# A minibinder for the C-terminal all-beta domain of an alpha-amylase/branching enzyme

The binder covers a largely hydrophobic face of beta strands, bordered by a helix and charged loops. This surface belongs to a flowering-plant protein containing an alpha-amylase/branching enzyme C-terminal all-beta domain. All structures and binding effects described here are computed, and none is measured.

Target: MVKNDQKSKDMMRIEESHNILSSEPPNVHHISDSNMIISYKRGQLLFVFNFHPTTCYKTYTIGVEEAGEYQLILDTDEASYGGHGLLREDQYLQRTNTKRADGFRNSLEVVLPRRSAQVYKLTRILTT

Starting design, with 71 residues: DEKEDREIMKQIYKDLAELFKKKPKKSKNKKTAKIMLKLMKKAIKESDNPIKDFVRVLFIKEGILDLLRQN

A model of the two together, with the target as the first chain:
Amino acid sequence: MVKNDQKSKDMMRIEESHNILSSEPPNVHHISDSNMIISYKRGQLLFVFNFHPTTCYKTYTIGVEEAGEYQLILDTDEASYGGHGLLREDQYLQRTNTKRADGFRNSLEVVLPRRSAQVYKLTRILTT
Amino acid sequence: DEKEDREIMKQIYKDLAELFKKKPKKSKNKKTAKIMLKLMKKAIKESDNPIKDFVRVLFIKEGILDLLRQN
């Protein structure tokens, strides 16, 4: 028997969000087999997955194509998913820096809880 | 339930692994898809929270399908 709970409702919301974005092919930004991290972009959404069963990264660098501001819109480490709530509210908005990573001239530094999926939305493009 | 969710994830992996084997080894995205499949298999094997793992499996499944459809 499947229990209906907040996690089931949140999973359906995530699937709806994924369906909206599945019409665009992924653009892989970062893959590390050794760190067990995958990141790819679909449209304005940057997906970041930590597959590691035990390691959380307090600061992890992901190269990104667009310089700008990225807003966390999904984190499966939230308590509603049975997670540990590792991220603080002041880590939900991330600005790029000019540190080169993954073949891009811009990068984000993000907190990656173990066994997590995160989605960031590019909310502001920095132009000069 | 948790048992059913795990069986669904395993079936998703099996279907993707079969599709992966059918792609030519020189395919543009095959190396990337191989790593994503490897990590998916590991997440399913080591699952301690099926809801979180199901979310990751679903997102990665779509990424793998898109990569394998590109030539």

Each candidate is built on the working design, the best so far, and compared with it. Edited positions always belong to the binder.

## Helix 2 and the strand face

Q: What follows from L to I at position 39, E to Q at 46 and F to E at 54?

A: The candidate ranks lower and cannot be placed reliably. Binder L39 lies against target M36, I38 and F51, and binder E46 makes a backbone hydrogen bond with target R115. Either contact could suffer, but the edits cannot be separated.

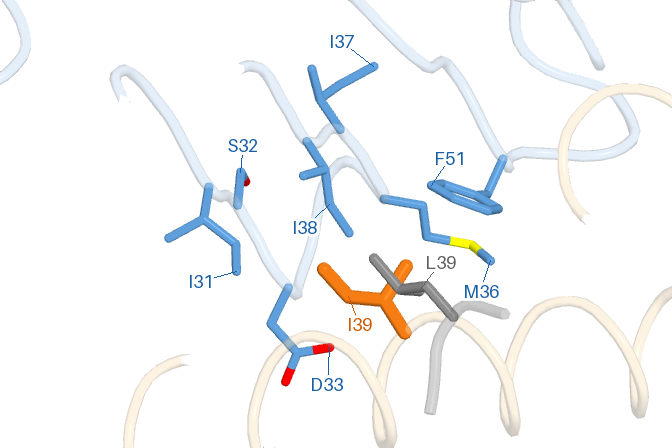
L to I at 39 near target M36, I38 and F51, with the old side chain gray, the new one orange and target residues blue. Here and below, any dashes link polar atoms that lie close in one sampled model; the description keeps to bonds found in a majority of the models.

Q: What about L to F at 39, E to M at 46 and R to E at 56?

A: The rank is about unchanged, and the starting design stays. The binder sits differently, and none of the new residues holds a steady contact. Removing binder R56 ends a like-charge pairing with target R115, but also its contacts with S116 and A117.

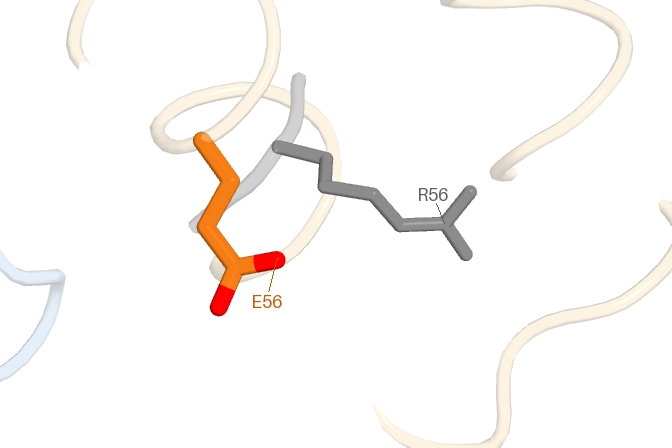
R to E at 56, with the old binder overlaid on the new pose and no target residue close enough to draw.

Q: How does I to L at 35 fare alone?

A: It is predicted to weaken binding, and the pose becomes uncertain. Binder I35 rests on target I31. Leucine is equally large but branches farther out, so shape probably matters here.

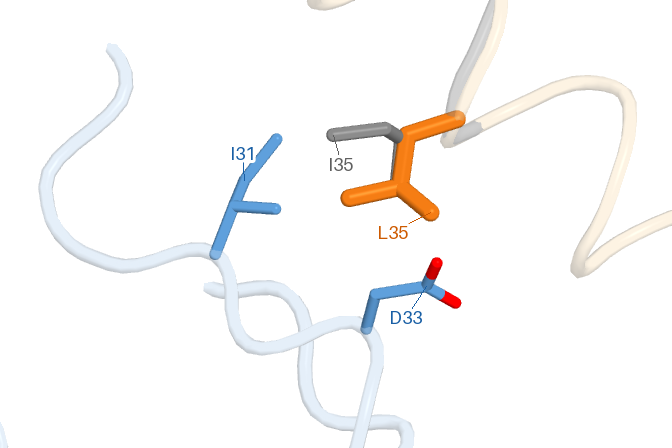
I to L at 35 near target I31 and D33, overlaid on the earlier pose.

Q: And E to V at 4, A to V at 43 and L to M at 67?

A: This candidate scores far below the working design, with no dependable pose. Binder A43 meets target F51, binder L67 meets target V28, and position 4 has no steady partner. These contacts do not explain the drop.

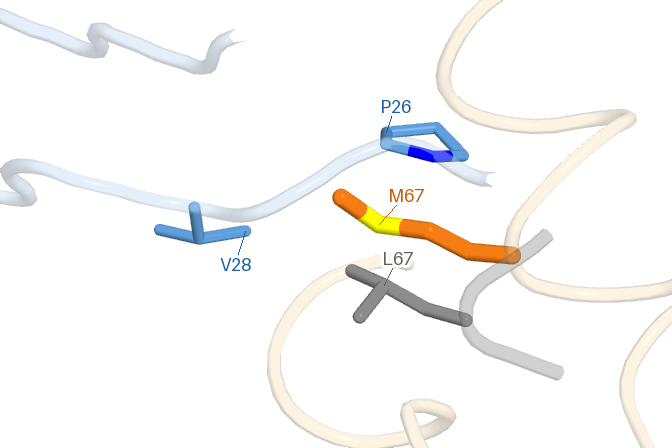
L to M at 67 near target P26 and V28.

## Helix 3 and the neighboring strands

Q: What does G to M at 63 do?

A: It ranks higher and joins the working design. Glycine only grazes target P26 and R42, whereas methionine settles against P26 and Y40, plausibly filling a gap with nonpolar surface. Binder E46 also gains target P53, while binder F59 loses target L74.

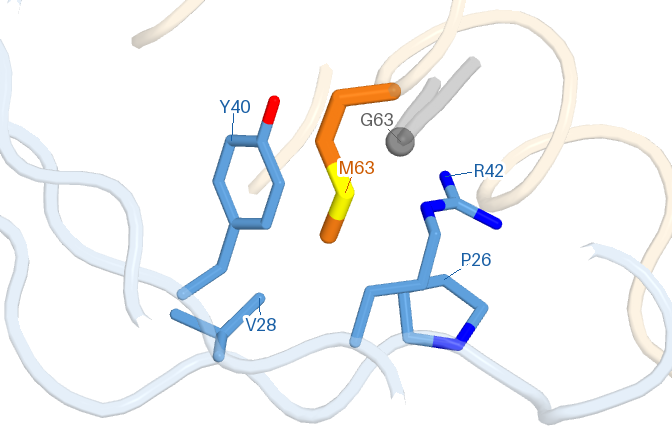
G to M at 63 among target P26, V28, Y40 and R42.

Q: How do N to Y at 29, L to R at 39 and V to A at 55 compare?

A: They are predicted to be very damaging, and the placement is unreliable. Position 29 has no steady partner to lose. Arginine brings charge to target M36, I38 and F51, and alanine offers target M11 less surface. Either might contribute.

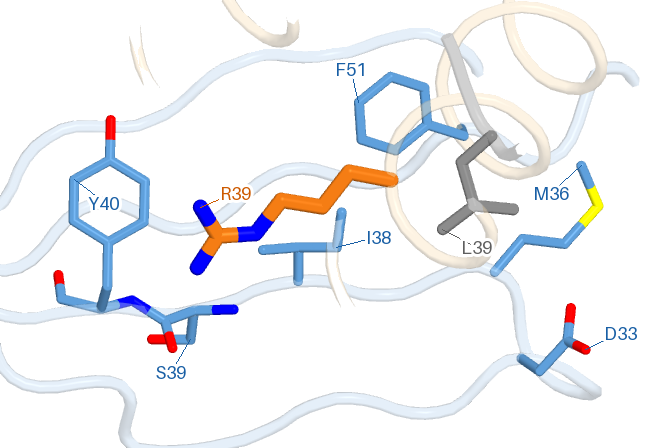
L to R at 39 near target D33, M36, I38 and F51, overlaid on the earlier pose.

Q: What comes of I to V at 35, F to V at 59 and D to K at 66?

A: The candidate ranks far lower, without a trustworthy pose. The valines shorten side chains that reach target I31 and D33 (from 35) and I14, F47 and F49 (from 59). Lysine reverses the charge that pairs with target R42.

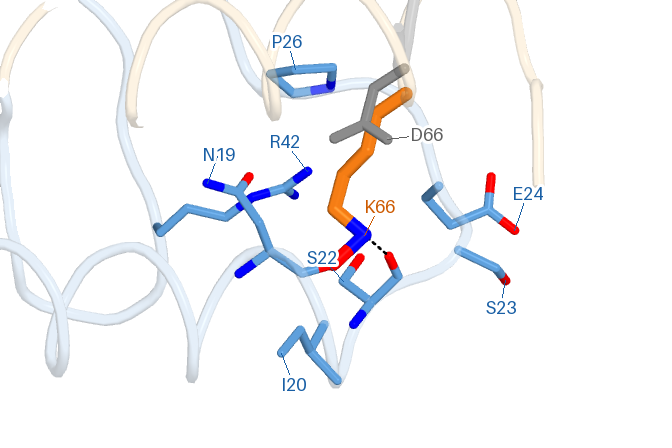
D to K at 66 near target E24, P26 and R42.

Q: What about I to R at 35, K to H at 38 and I to E at 60?

A: These score below the working design. The binder adopts another pose, where positions 35 and 38 lack steady contacts and the salt bridge to target D33 is gone. Isoleucine 60 covers target I38, F49 and F51, but glutamate merely brushes R115, perhaps because charge suits that oily patch poorly.

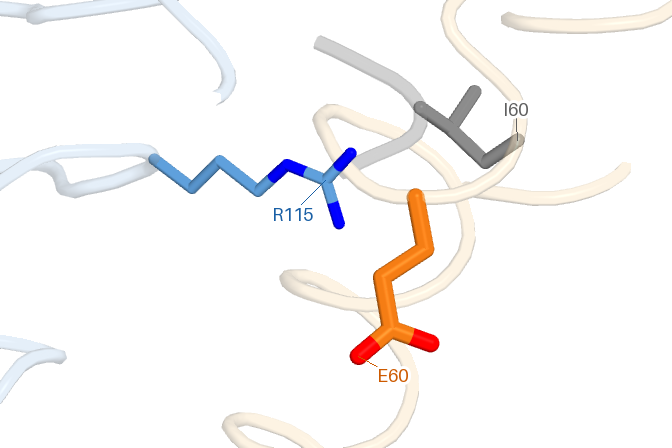
I to E at 60 near target R115, with the old binder overlaid on the new pose.

## The hydrophobic center and its rim

Q: What does L to R at 39 do by itself?

A: It is predicted to destabilize the complex greatly, leaving the pose in doubt. In this arrangement, arginine apparently cannot replace leucine against target M36, I38 and F51.

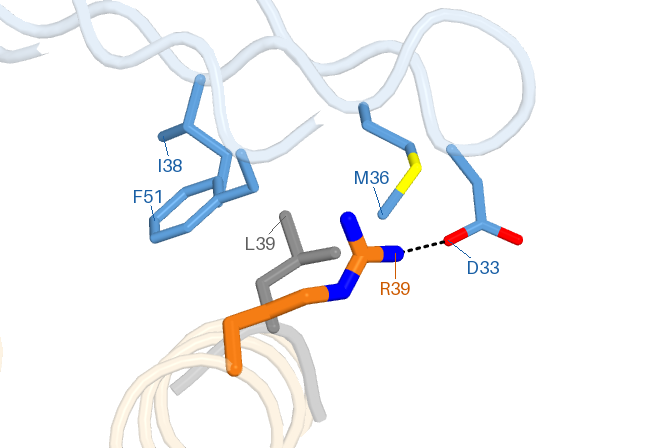
L to R at 39 beside target D33, M36, I38 and F51.

Q: How do K to D at 25, V to A at 55 and F to V at 59 fare?

A: The candidate scores far below the working design and has no reliable placement. Position 25 makes no steady contact, so the likelier cost is reduced coverage of target M11, I14, F47 and F49.

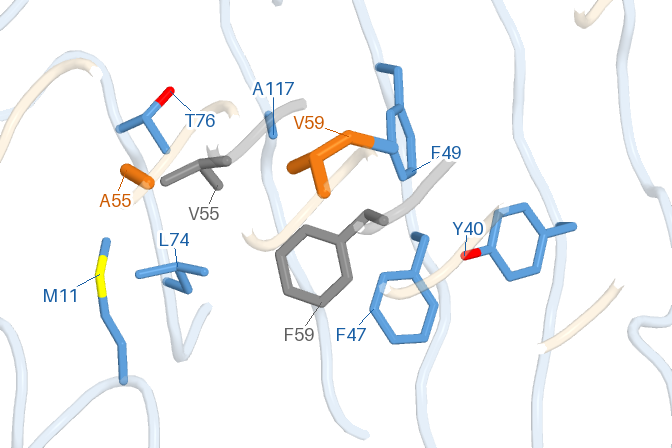
F to V at 59 and V to A at 55 near target M11, F47, F49 and T76.

Q: And M to W at 36, I to Y at 60 and D to W at 66?

A: A large weakening of binding is predicted, with an uncertain pose. The bulky rings may crowd target I38, F49 and F51, and tryptophan cannot keep the salt bridge to target R42.

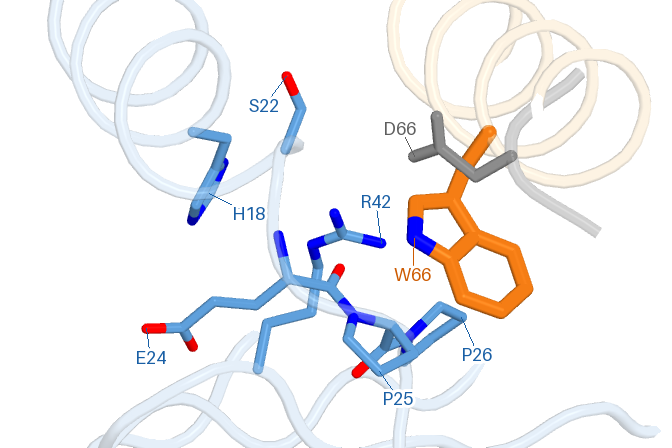
D to W at 66 near target H18, P26 and R42.

Q: What follows from K to E at 38, L to E at 39 and I to E at 51?

A: The candidate ranks lower. In a shifted pose, position 38 loses target D33, which glutamate may repel. Position 39 keeps only target F51, and 51 trades target K7 for Y81. New salt bridges, from binder D5 and E46 to target K7 and R115, apparently fail to compensate.

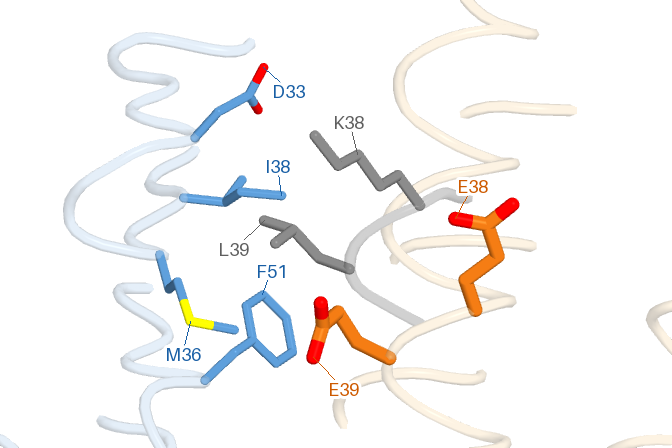
L to E at 39 and K to E at 38 near target D33, M36, I38 and F51.

Q: What does I to K at 51 do alone?

A: It is predicted to be very damaging, and no pose is dependable. Binder I51 leans on target K7, so lysine may both spoil that fit and bring like charges together.

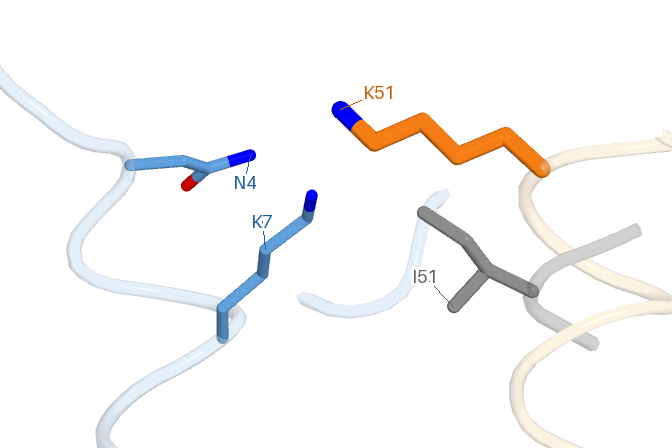
I to K at 51 near target N4 and K7.

Q: And F to V at 59 alone?

A: This ranks far lower, with the placement in doubt. The phenylalanine ring reaches target I14, F47 and F49, and valine is probably too short to fill that pocket.

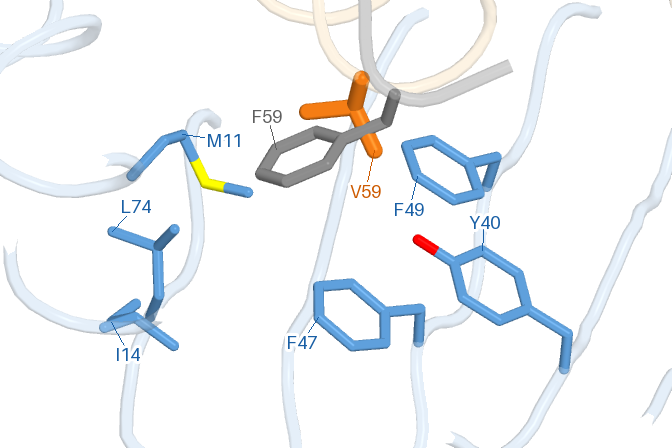
F to V at 59 among target I14, F47, F49 and L74.

## Across the strands to the target's helix

Q: What comes of L to R at 39, A to V at 43 and E to I at 62?

A: The combination ranks far higher and becomes the working design. The pose shifts, and binder R39 takes over the salt bridge to target D33 from binder K38 while still touching F51. Valine 43 keeps F51, and binder M36 gains target F49 and F51. Glutamate 62 only skims target H18 and R42, whereas isoleucine rests on I14.

Since arginine alone is predicted to be very damaging, its accompanying edits seem to allow an arrangement that accommodates it. Neither is tested alone.

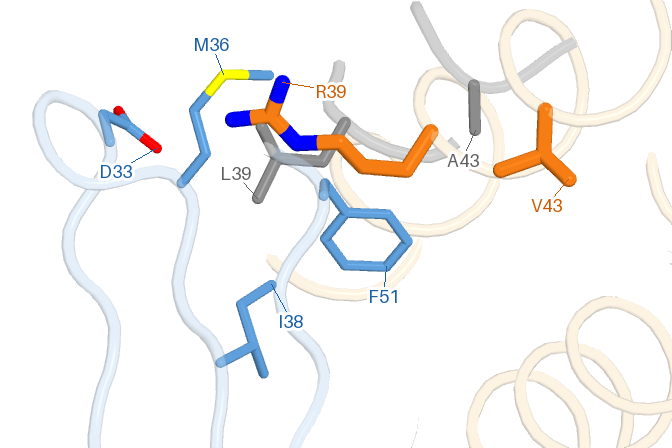
L to R at 39 and A to V at 43 near target D33, M36, I38 and F51.

Q: How does F to V at 59 fare in this setting?

A: Binding is again predicted to weaken greatly, and the pose is unreliable. The ring now reaches target L74, A117 and V119 as well as I14, F47 and F49, supporting its role as an anchor.

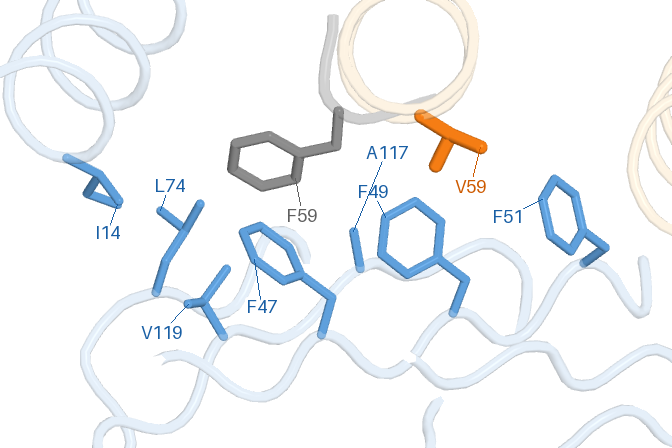
F to V at 59 among target I14, F47, F49, L74 and V119.

Q: What about M to L at 36, I to L at 51 and R to S at 69?

A: They score far below the working design. The binder lies differently, with no steady contact at any edited position. Serine removes a like charge near target R42, but losing the methionine's hold on target I38, F49 and F51 may cost more.

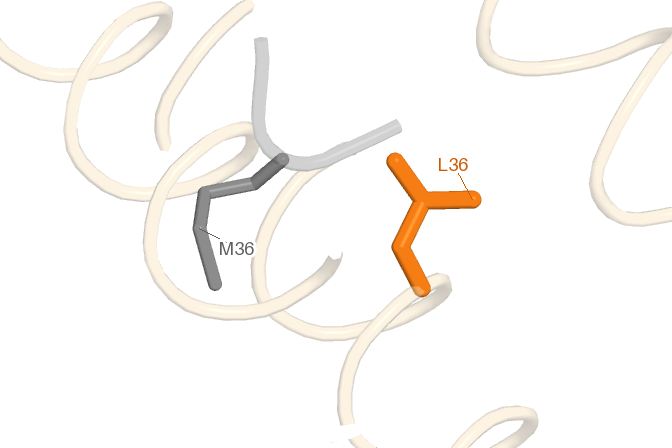
M to L at 36, with the old binder overlaid on the new pose and no target residue close enough to draw.

Q: What do L to R at 58, I to A at 60 and Q to S at 70 do?

A: Together they are predicted to stabilize the complex, and all are kept. Arginine retains the leucine's contact with target M11 and adds a salt bridge to E15. Alanine keeps target F49 but gives up F51, and serine stays on target P26 without the glutamine's backbone hydrogen bond. Binder V55 and F59 also gain target M11. No edit can take sole credit.

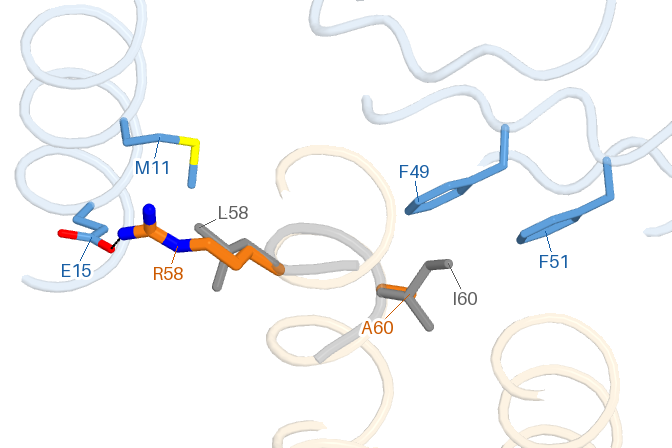
L to R at 58 and I to A at 60 near target M11, E15, F49 and F51.

## What this target wants

The best design carries the edits to M63, R39, V43, I62, R58, A60 and S70. It ranks far higher than the start, and its interface is predicted with confidence.

Final design: DEKEDREIMKQIYKDLAELFKKKPKKSKNKKTAKIMLKRMKKVIKESDNPIKDFVRVRFAKIMILDLLRSN

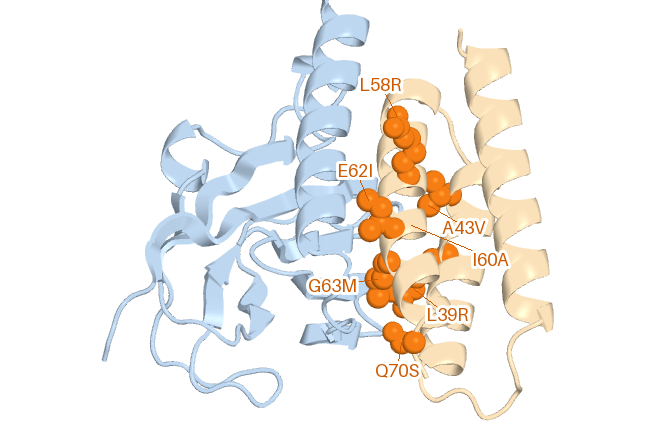
The final complex, with the target pale blue, the binder pale orange and side chains that differ from the start as orange spheres.

The predictions favor a large aromatic at binder position 59, filling the pocket around target I14, F47 and F49, and methionine at 63, now against V28, I38 and Y40. Single edits support both. Evidence from contacts and grouped edits also favors nonpolar side chains at 36, 43, 55 and 62, with alanine sufficient at 60.

At the rim, the favored design pairs opposite charges: binder R39 with target D33, R58 with E15, D48 with R115 and D66 with R42. Binder K52 and R56 hydrogen-bond to the backbone of target R115.

The predictions argue against shrinking 59, placing lysine at 51 or leucine at 35, and introducing arginine at 39 without its accompanying edits. Less certainly, they disfavor charge or bulky rings at 60 and losing the acid at 66.